Client: I have a 67-residue minibinder designed against the acyl-coenzyme A thioesterase THEM4.

Target: MTGLLPGYKKCFFCGPATGGLALELRHADGTVFCEFTANQKYQGFDGVMHGGIVAGILDEVMWWALFTETKIITATSKMEVEFRRPIISGETYRAKGQVLRLVHGTYEVSGLIEDASGHACAKAHGFYRKTKGFTIEDIIRYLDFRGVSPEVRALFRLTEKEHA

Starting binder: QSRFYDFTSPPGLRESLRRYIESGGPRDEEIRRKAEEALRDLEKSPEAFRKARSFLLRQLAEEDDRQ

In silico complex, binder last:
Amino acid sequence: MTGLLPGYKKCFFCGPATGGLALELRHADGTVFCEFTANQKYQGFDGVMHGGIVAGILDEVMWWALFTETKIITATSKMEVEFRRPIISGETYRAKGQVLRLVHGTYEVSGLIEDASGHACAKAHGFYRKTKGFTIEDIIRYLDFRGVSPEVRALFRLTEKEHA
Amino acid sequence: QSRFYDFTSPPGLRESLRRYIESGGPRDEEIRRKAEEALRDLEKSPEAFRKARSFLLRQLAEEDDRQ
Repeated sequence: MTGLLPGYKKCFFCGPATGGLALELRHADGTVFCEFTANQKYQGFDGVMHGGIVAGILDEVMWWALFTETKIITATSKMEVEFRRPIISGETYRAKGQVLRLVHGTYEVSGLIEDASGHACAKAHGFYRKTKGFTIEDIIRYLDFRGVSPEVRALFRLTEKEHA
Repeated sequence: QSRFYDFTSPPGLRESLRRYIESGGPRDEEIRRKAEEALRDLEKSPEAFRKARSFLLRQLAEEDDRQ
């Protein structure tokens, strides 16, 4: 499965019209990723992206990596972030997420932000657990599916247009 | 008993698939056959590894989702 993932309509990170980052997350070959240009609007100091925003971007790619492979609605129980290089306003980066392990009911997921040269700028190790009482149907109404491919729509059991 | 599944490497995935099969994880014979096929094939190519990984992850998640 390959293509653009939907964004949560009201999410500061992946929501398309929230005035936030409007990240466009994509899936290919078991990996979720997005490319973004760091914006000084989200700086902490001296044109460097705030560490909390870095962590939020990592959480987005990790959560979606887990969802696309499992179809389970989860919540973050813990996230460890290693800040290796500053993320500089005006420069372009690539964030990635990938599921690592399932240990005693907790999904472990990795996150990584790289610069254009492939150097690691931040790394994350996330821990996610299934939420009780939430289903795919519960989240569909909060998602924006504009531009989302038929293959990705199928994750949400949305009917493809195959018959007239 | 602790349930530990590793999706990061061929040895980890091989052990995880073996454990899934041997613990009676497959719901029916079709799923068991697919799991055994995945276990047989996962080290044959990067593509086979990715397919086996996705298969196991999906099965474990579906069991979790049904509770």

How does it sit?

Consultant: The structures and binding effects here are all computed estimates that experiments would have to confirm. The binder's N-terminal segment runs along a target strand, with R3, Y5 and F7 making backbone hydrogen bonds to the target's H104, L102 and L100. The binder's third helix lies alongside: R53 forms a salt bridge with the target's E69, L57 meets E69 and V99, L60 meets L102, and D64 and D65 rest against K130. I'll compare each mutant with the parent, meaning the best design so far.

Client: Would S2→N strengthen the binder's grip on the target?

Consultant: No, predicted binding stays roughly where it was. In this loop position, serine and asparagine both merely graze the target's H104. The parent stays.

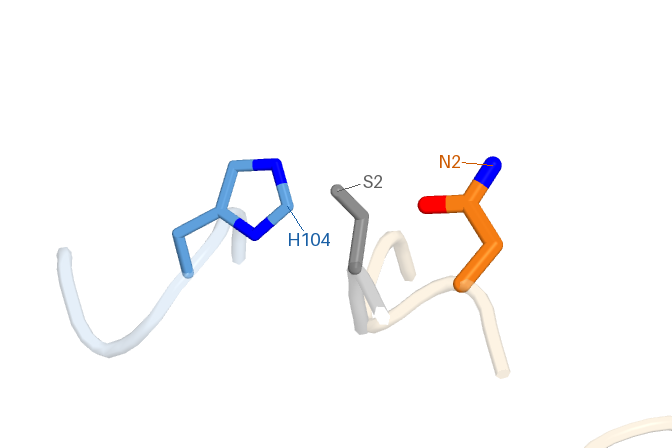
S2→N beside the target's H104, with the old side chain gray, the new one orange and target residues blue. The close-ups each come from a single predicted structure, whose polar contacts are dashed; the text goes by what most predictions agree on, which may be fewer bonds.

Client: Does the F7→Y mutant bind more tightly than the parent?

Consultant: No, predicted binding is far weaker, so F7 stays. This loop phenylalanine nestles against the target's V99, L100, R101 and L102, while the tyrosine mutant cannot be placed reliably. Tyrosine adds only a hydroxyl, so I infer that this largely greasy site lacks room or a partner for it.

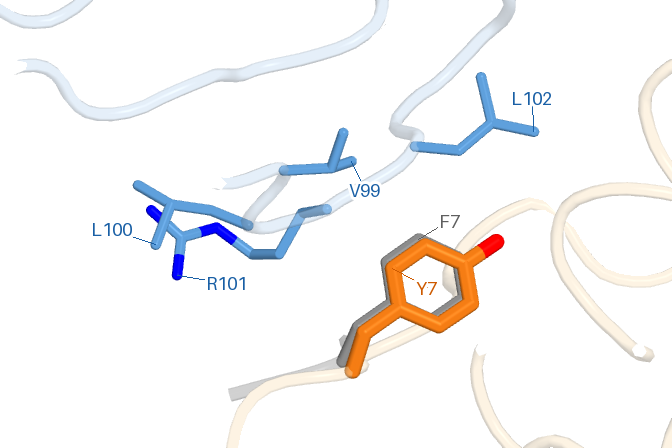
F7→Y with the target's V99, L100, R101 and L102.

Client: Does Q67→F hold on to the target more tightly?

Consultant: Seemingly not; its modelled grip is similar. The binder's last residue trades a glancing contact with the target's K130 for one with K132, and binder L57 loses touch with the target's V99. The ring appears to find nowhere to bury itself, and the mutation is dropped.

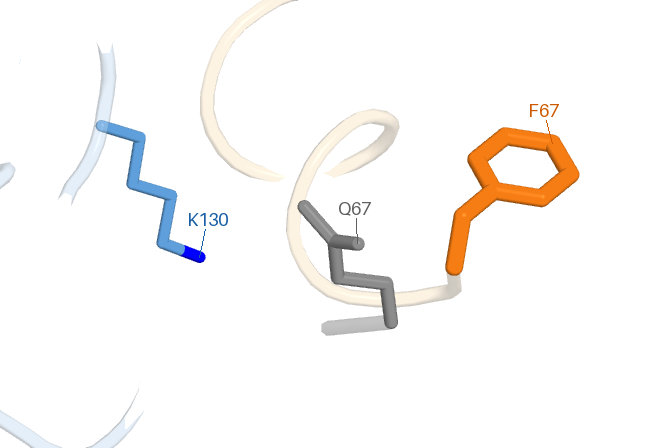
Q67→F near the target's K130.

Client: Following D65→N, how does the binder compare with the parent?

Consultant: It is predicted to bind better, and becomes the new parent. Near the end of the third helix, aspartate lay against the target's K130; asparagine only brushes K71, I72 and K130. Meanwhile, binder D64 gains a hydrogen bond to the target's Y107. Removing an acid near lysines is not an obvious gain, so the benefit may come from how the neighboring residue settles.

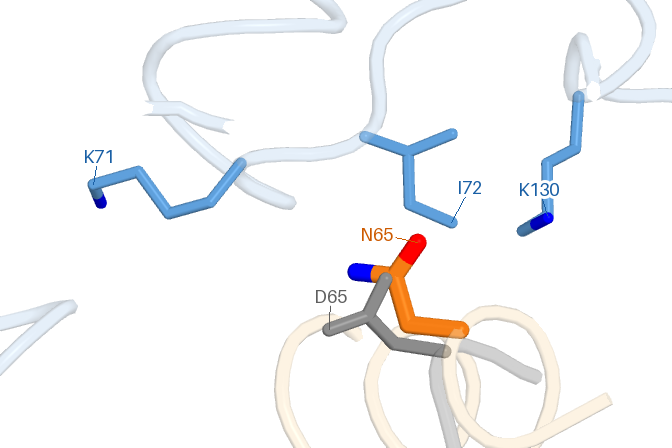
D65→N with the target's K71, I72 and K130.

Client: So if I introduce F7→L, does binding go down?

Consultant: Yes, it is expected to drop, so F7 remains. Leucine keeps the backbone bond to the target's L100 and the contacts with L100 and R101, but loses V99 and L102. Binder D6 also comes away from the target's R101. Taken with the tyrosine result, this suggests a site that wants a full ring without a polar tip.

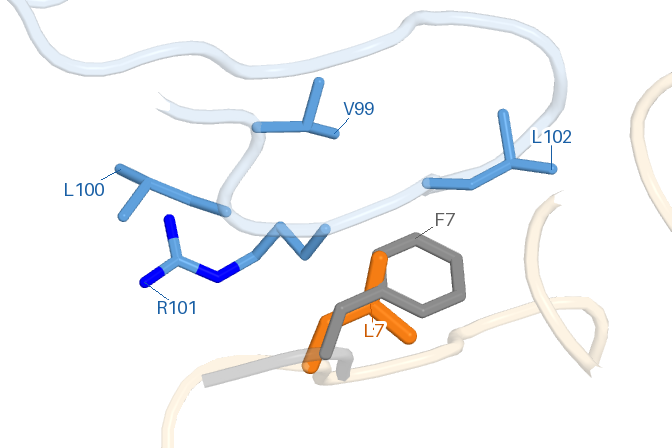
F7→L against the target's V99, L100, R101 and L102.

Client: Does R50→N weaken binding?

Consultant: No, computed binding looks unaffected, and the parent stays. This third-helix arginine forms a salt bridge with the target's D29, which asparagine hardly reaches. Exposed ion pairs often contribute little because water competes for both charges, and that may apply here.

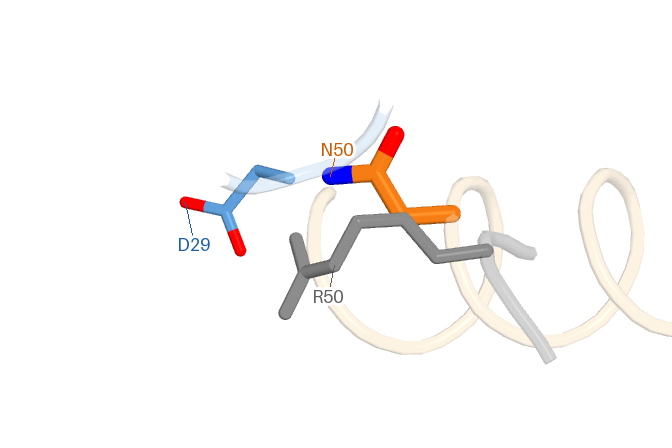
R50→N beside the target's D29.

Client: Would D64→M strengthen the grip?

Consultant: Yes, the prediction is stronger binding, making this the new parent. Aspartate lay against the target's I72 and K130 and hydrogen-bonded to Y107. Methionine gives up that bond but fits among I72, L102, Y107 and K130, although binder L57 slips off the target's V99. A flexible, nonpolar side chain probably suits this mostly hydrophobic patch better than a charge does.

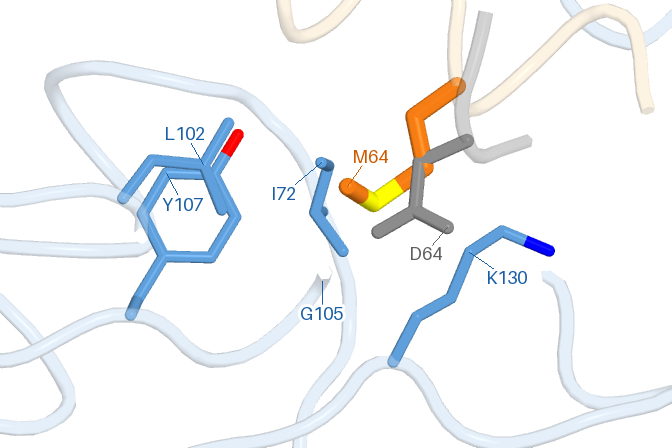
D64→M among the target's I72, L102, G105, Y107 and K130.

Client: Does T8→I/A61→K bind more tightly than the parent?

Consultant: No, predicted binding is much weaker, and neither mutation is kept. In the parent, loop residue T8 touches the target's L100, and helical A61 sits against T70 and I72. The mutant has no dependable modelled position. A long, charged lysine could crowd the space alanine occupies, but the two mutations cannot be separated.

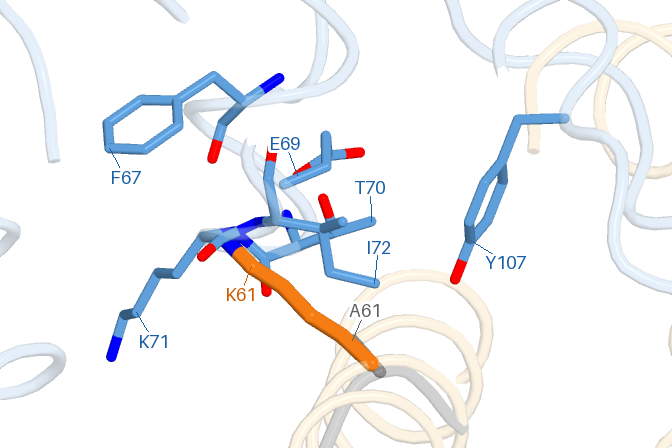
A61→K, laid onto the parent's pose, with the target's F67, E69, T70, K71, I72 and Y107.

Client: Does L57→F hold on more tightly?

Consultant: Seemingly not; its modelled grip loosens sharply, so leucine stays. It rests on the target's E69 from the third helix, and with phenylalanine the binding arrangement becomes uncertain. The rigid ring may be too bulky to fit between helix and target.

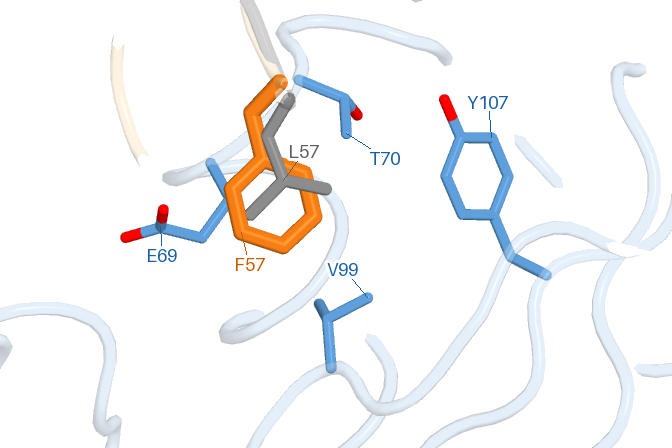
L57→F with the target's E69, T70, V99 and Y107.

Client: Following F4→T/A61→G, how does the binder compare?

Consultant: It binds better in the prediction, and both mutations enter the parent. Strand residue F4 leaned on the target's V103, whereas threonine just skims L102 and V103. Glycine likewise only skims the target's T70, I72 and Y107. The gains appear elsewhere: binder L57 now meets the target's T70 and V99, and binder R58 hydrogen-bonds to the backbone of the target's T68. Less bulk may let the helix settle closer, though neither mutation can take the credit alone.

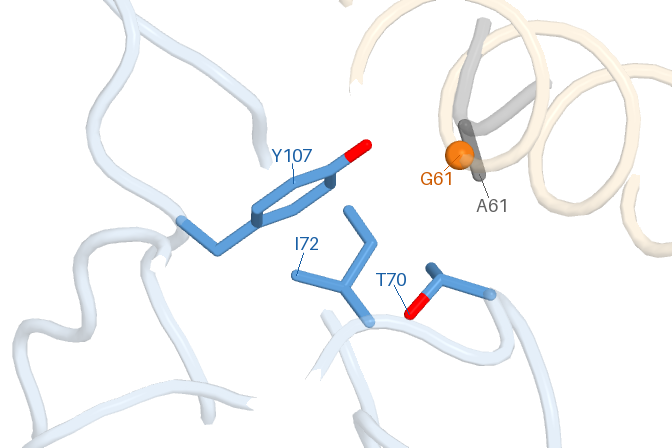
A61→G beside the target's T70, I72 and Y107.

Client: So if I introduce R58→L, does binding go down?

Consultant: No, it is predicted to hold steady, and the parent stays. Leucine loses the arginine's hydrogen bonds to the target's T68 and E69 backbone, but keeps the main-chain bond to E69 and the contact with K71. It also removes a positive charge close to that lysine, so the loss and the relief may cancel.

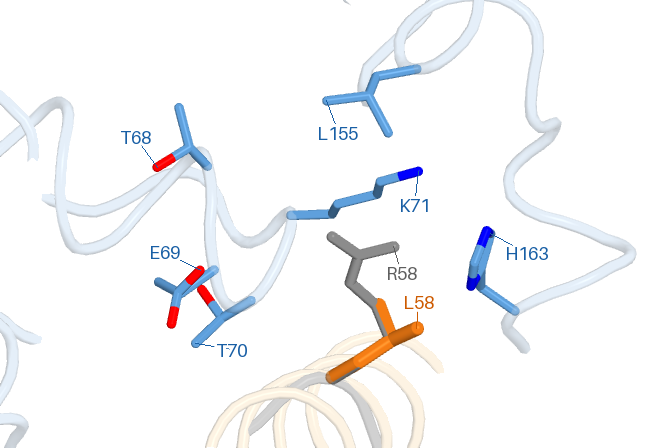
R58→L with the target's T68, E69, T70, K71, L155 and H163.

Client: Does R3→K weaken binding?

Consultant: No, it looks unaffected in the model, so R3 stays. Both residues bond to the target's H104 through the backbone, which a swap of basic side chains leaves intact.

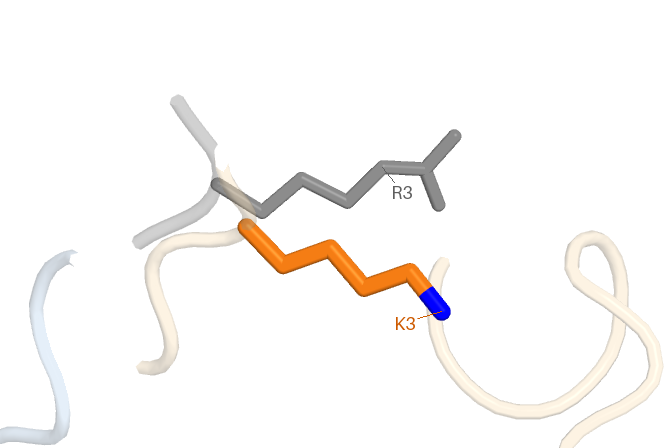
R3→K, with no target residue close enough to be drawn.

Client: Would Y5→F/N65→I strengthen the grip?

Consultant: No, computed binding is about level, and neither is adopted. In the strand, phenylalanine preserves tyrosine's backbone bond and contact with the target's L102. In the current parent, N65 hydrogen-bonds to the target's K71 backbone; isoleucine replaces that with nonpolar contact against K71 and I72. Both swaps look tolerated, though opposing effects could be hidden.

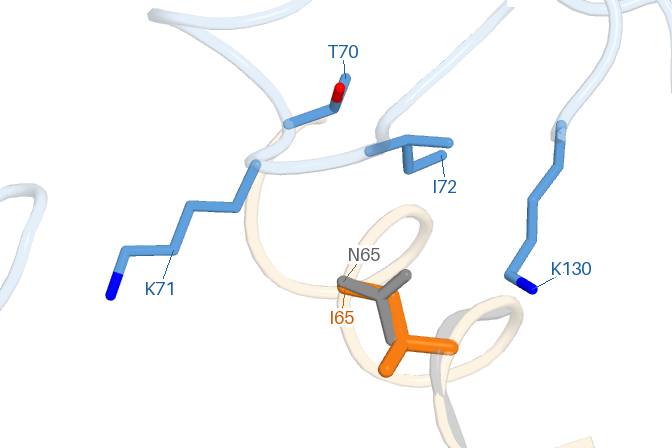
N65→I with the target's T70, K71, I72 and K130.

Client: Does S54→R bind more tightly than the parent?

Consultant: No, predicted binding is essentially unchanged, so serine stays. It sits on the third helix, just within reach of the target's E69. Arginine extends toward the target's M1, H27 and E69 but only grazes them, forming no salt bridge.

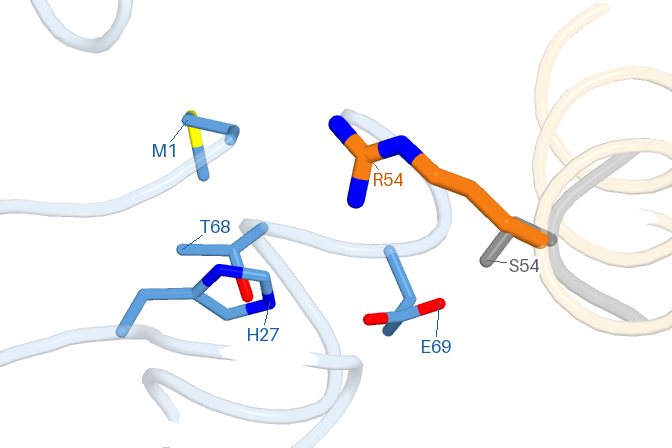
S54→R near the target's M1, H27, T68 and E69.

Client: Does Q1→R hold on more tightly?

Consultant: Seemingly not; the modelled grip stays similar, and Q1 is retained. Its backbone hydrogen-bonds to the target's H104, while arginine makes no lasting contact. A bond at a mobile chain end is probably worth little.

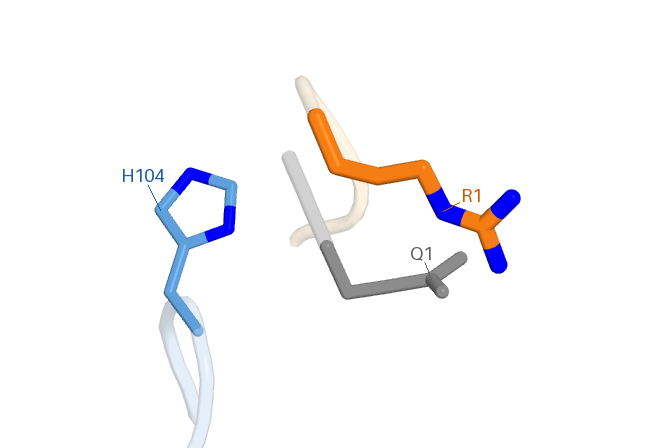
Q1→R near the target's H104, with the old binder laid onto the new pose.

Client: Following R53→N/R58→M, how does the binder compare?

Consultant: It is predicted to bind far worse, so both arginines stay. R53 supplied a salt bridge to the target's E69 and a hydrogen bond to the V99 backbone, while R58 bonded to the T68 and E69 backbone. Without them, the model finds no convincing placement. Since leucine is tolerated at 58, I suspect the loss of R53, as asparagine is short and uncharged, but no mutant isolates it.

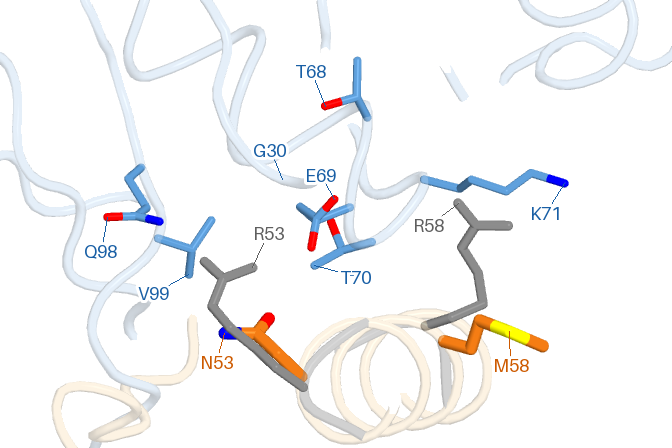
R53→N/R58→M, laid onto the parent's pose, with the target's G30, T68, E69, T70, K71, Q98 and V99.

Client: So if I introduce Y5→I, does binding go down?

Consultant: Yes, the computed binding drops, and Y5 stays. Isoleucine keeps the backbone bond and contact with the target's L102, but binder M64 loses its own contact with L102. A new hydrogen bond from binder S54 to the target's E69 evidently does not compensate. With phenylalanine apparently tolerated here, a ring may help organize the packing around that leucine.

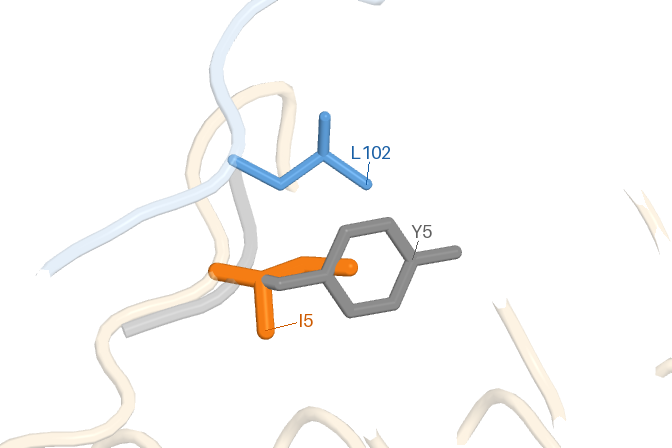
Y5→I beside the target's L102.

Client: Does T8→Y/N65→W weaken binding?

Consultant: Yes, the prediction is much weaker binding, and the parent stands. Tyrosine touches the target's L100, as threonine did. Tryptophan loses the hydrogen bond to the target's K71 backbone and only brushes K71, K130, F134 and T135, while binder M64 gains contact with the target's G105. The isoleucine mutant lost that bond too without a predicted penalty, so bulk at either position is a likelier cause. The contacts do not settle it.

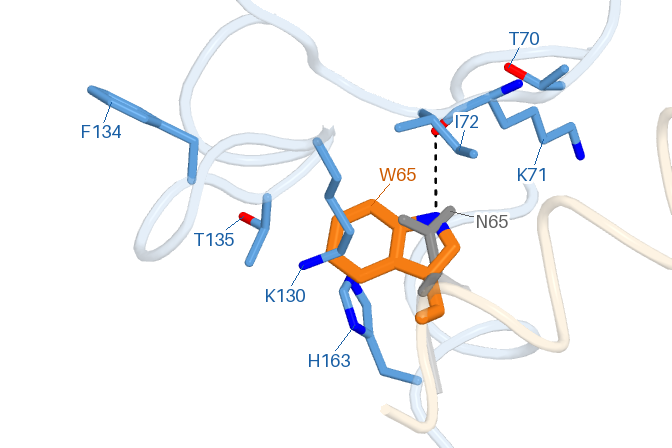
N65→W with the target's T70, K71, I72, K130, F134, T135 and H163.

Client: Which design comes out best overall?

Consultant: The one carrying F4→T/A61→G/D64→M/D65→N. It is predicted to bind far better than the starting design, with a confidently modelled interface.

Final binder: QSRTYDFTSPPGLRESLRRYIESGGPRDEEIRRKAEEALRDLEKSPEAFRKARSFLLRQLGEEMNRQ

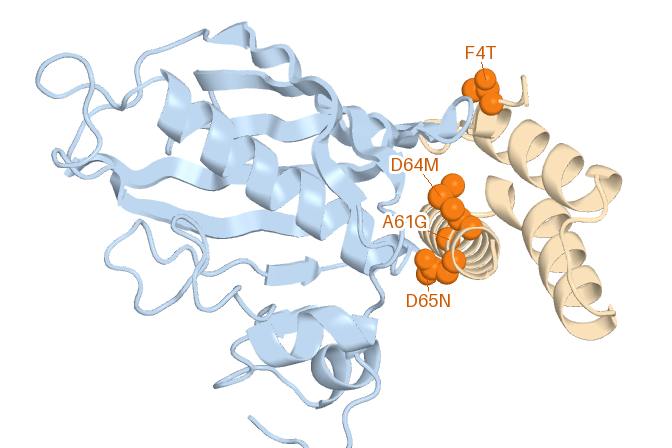
The final complex, with the target pale blue, the binder pale orange and side chains that differ from the start as orange spheres.

Client: What does this target want from a binder?

Consultant: The predictions favor backbone pairing along the target's L100 to H104, supported by phenylalanine at binder position 7 and an aromatic ring at 5. On the binder's third helix, they favor leucine at 57, methionine at 64 for the target's I72, L102 and Y107 patch, and asparagine over aspartate at 65. Arginine at 53, facing the target's E69, is probably worth preserving. Glycine at 61 and threonine at 4 are favored as a pair.

Binder positions 1, 2, 3, 50, 54, 58 and 67 tolerate the single swaps tried, without a predicted gain. The predictions argue against tyrosine or leucine at 7, isoleucine at 5, phenylalanine at 57, and replacing both arginines at 53 and 58. They also disfavor enlarging position 8 together with 61 or 65, where added bulk seems to cost more than it brings.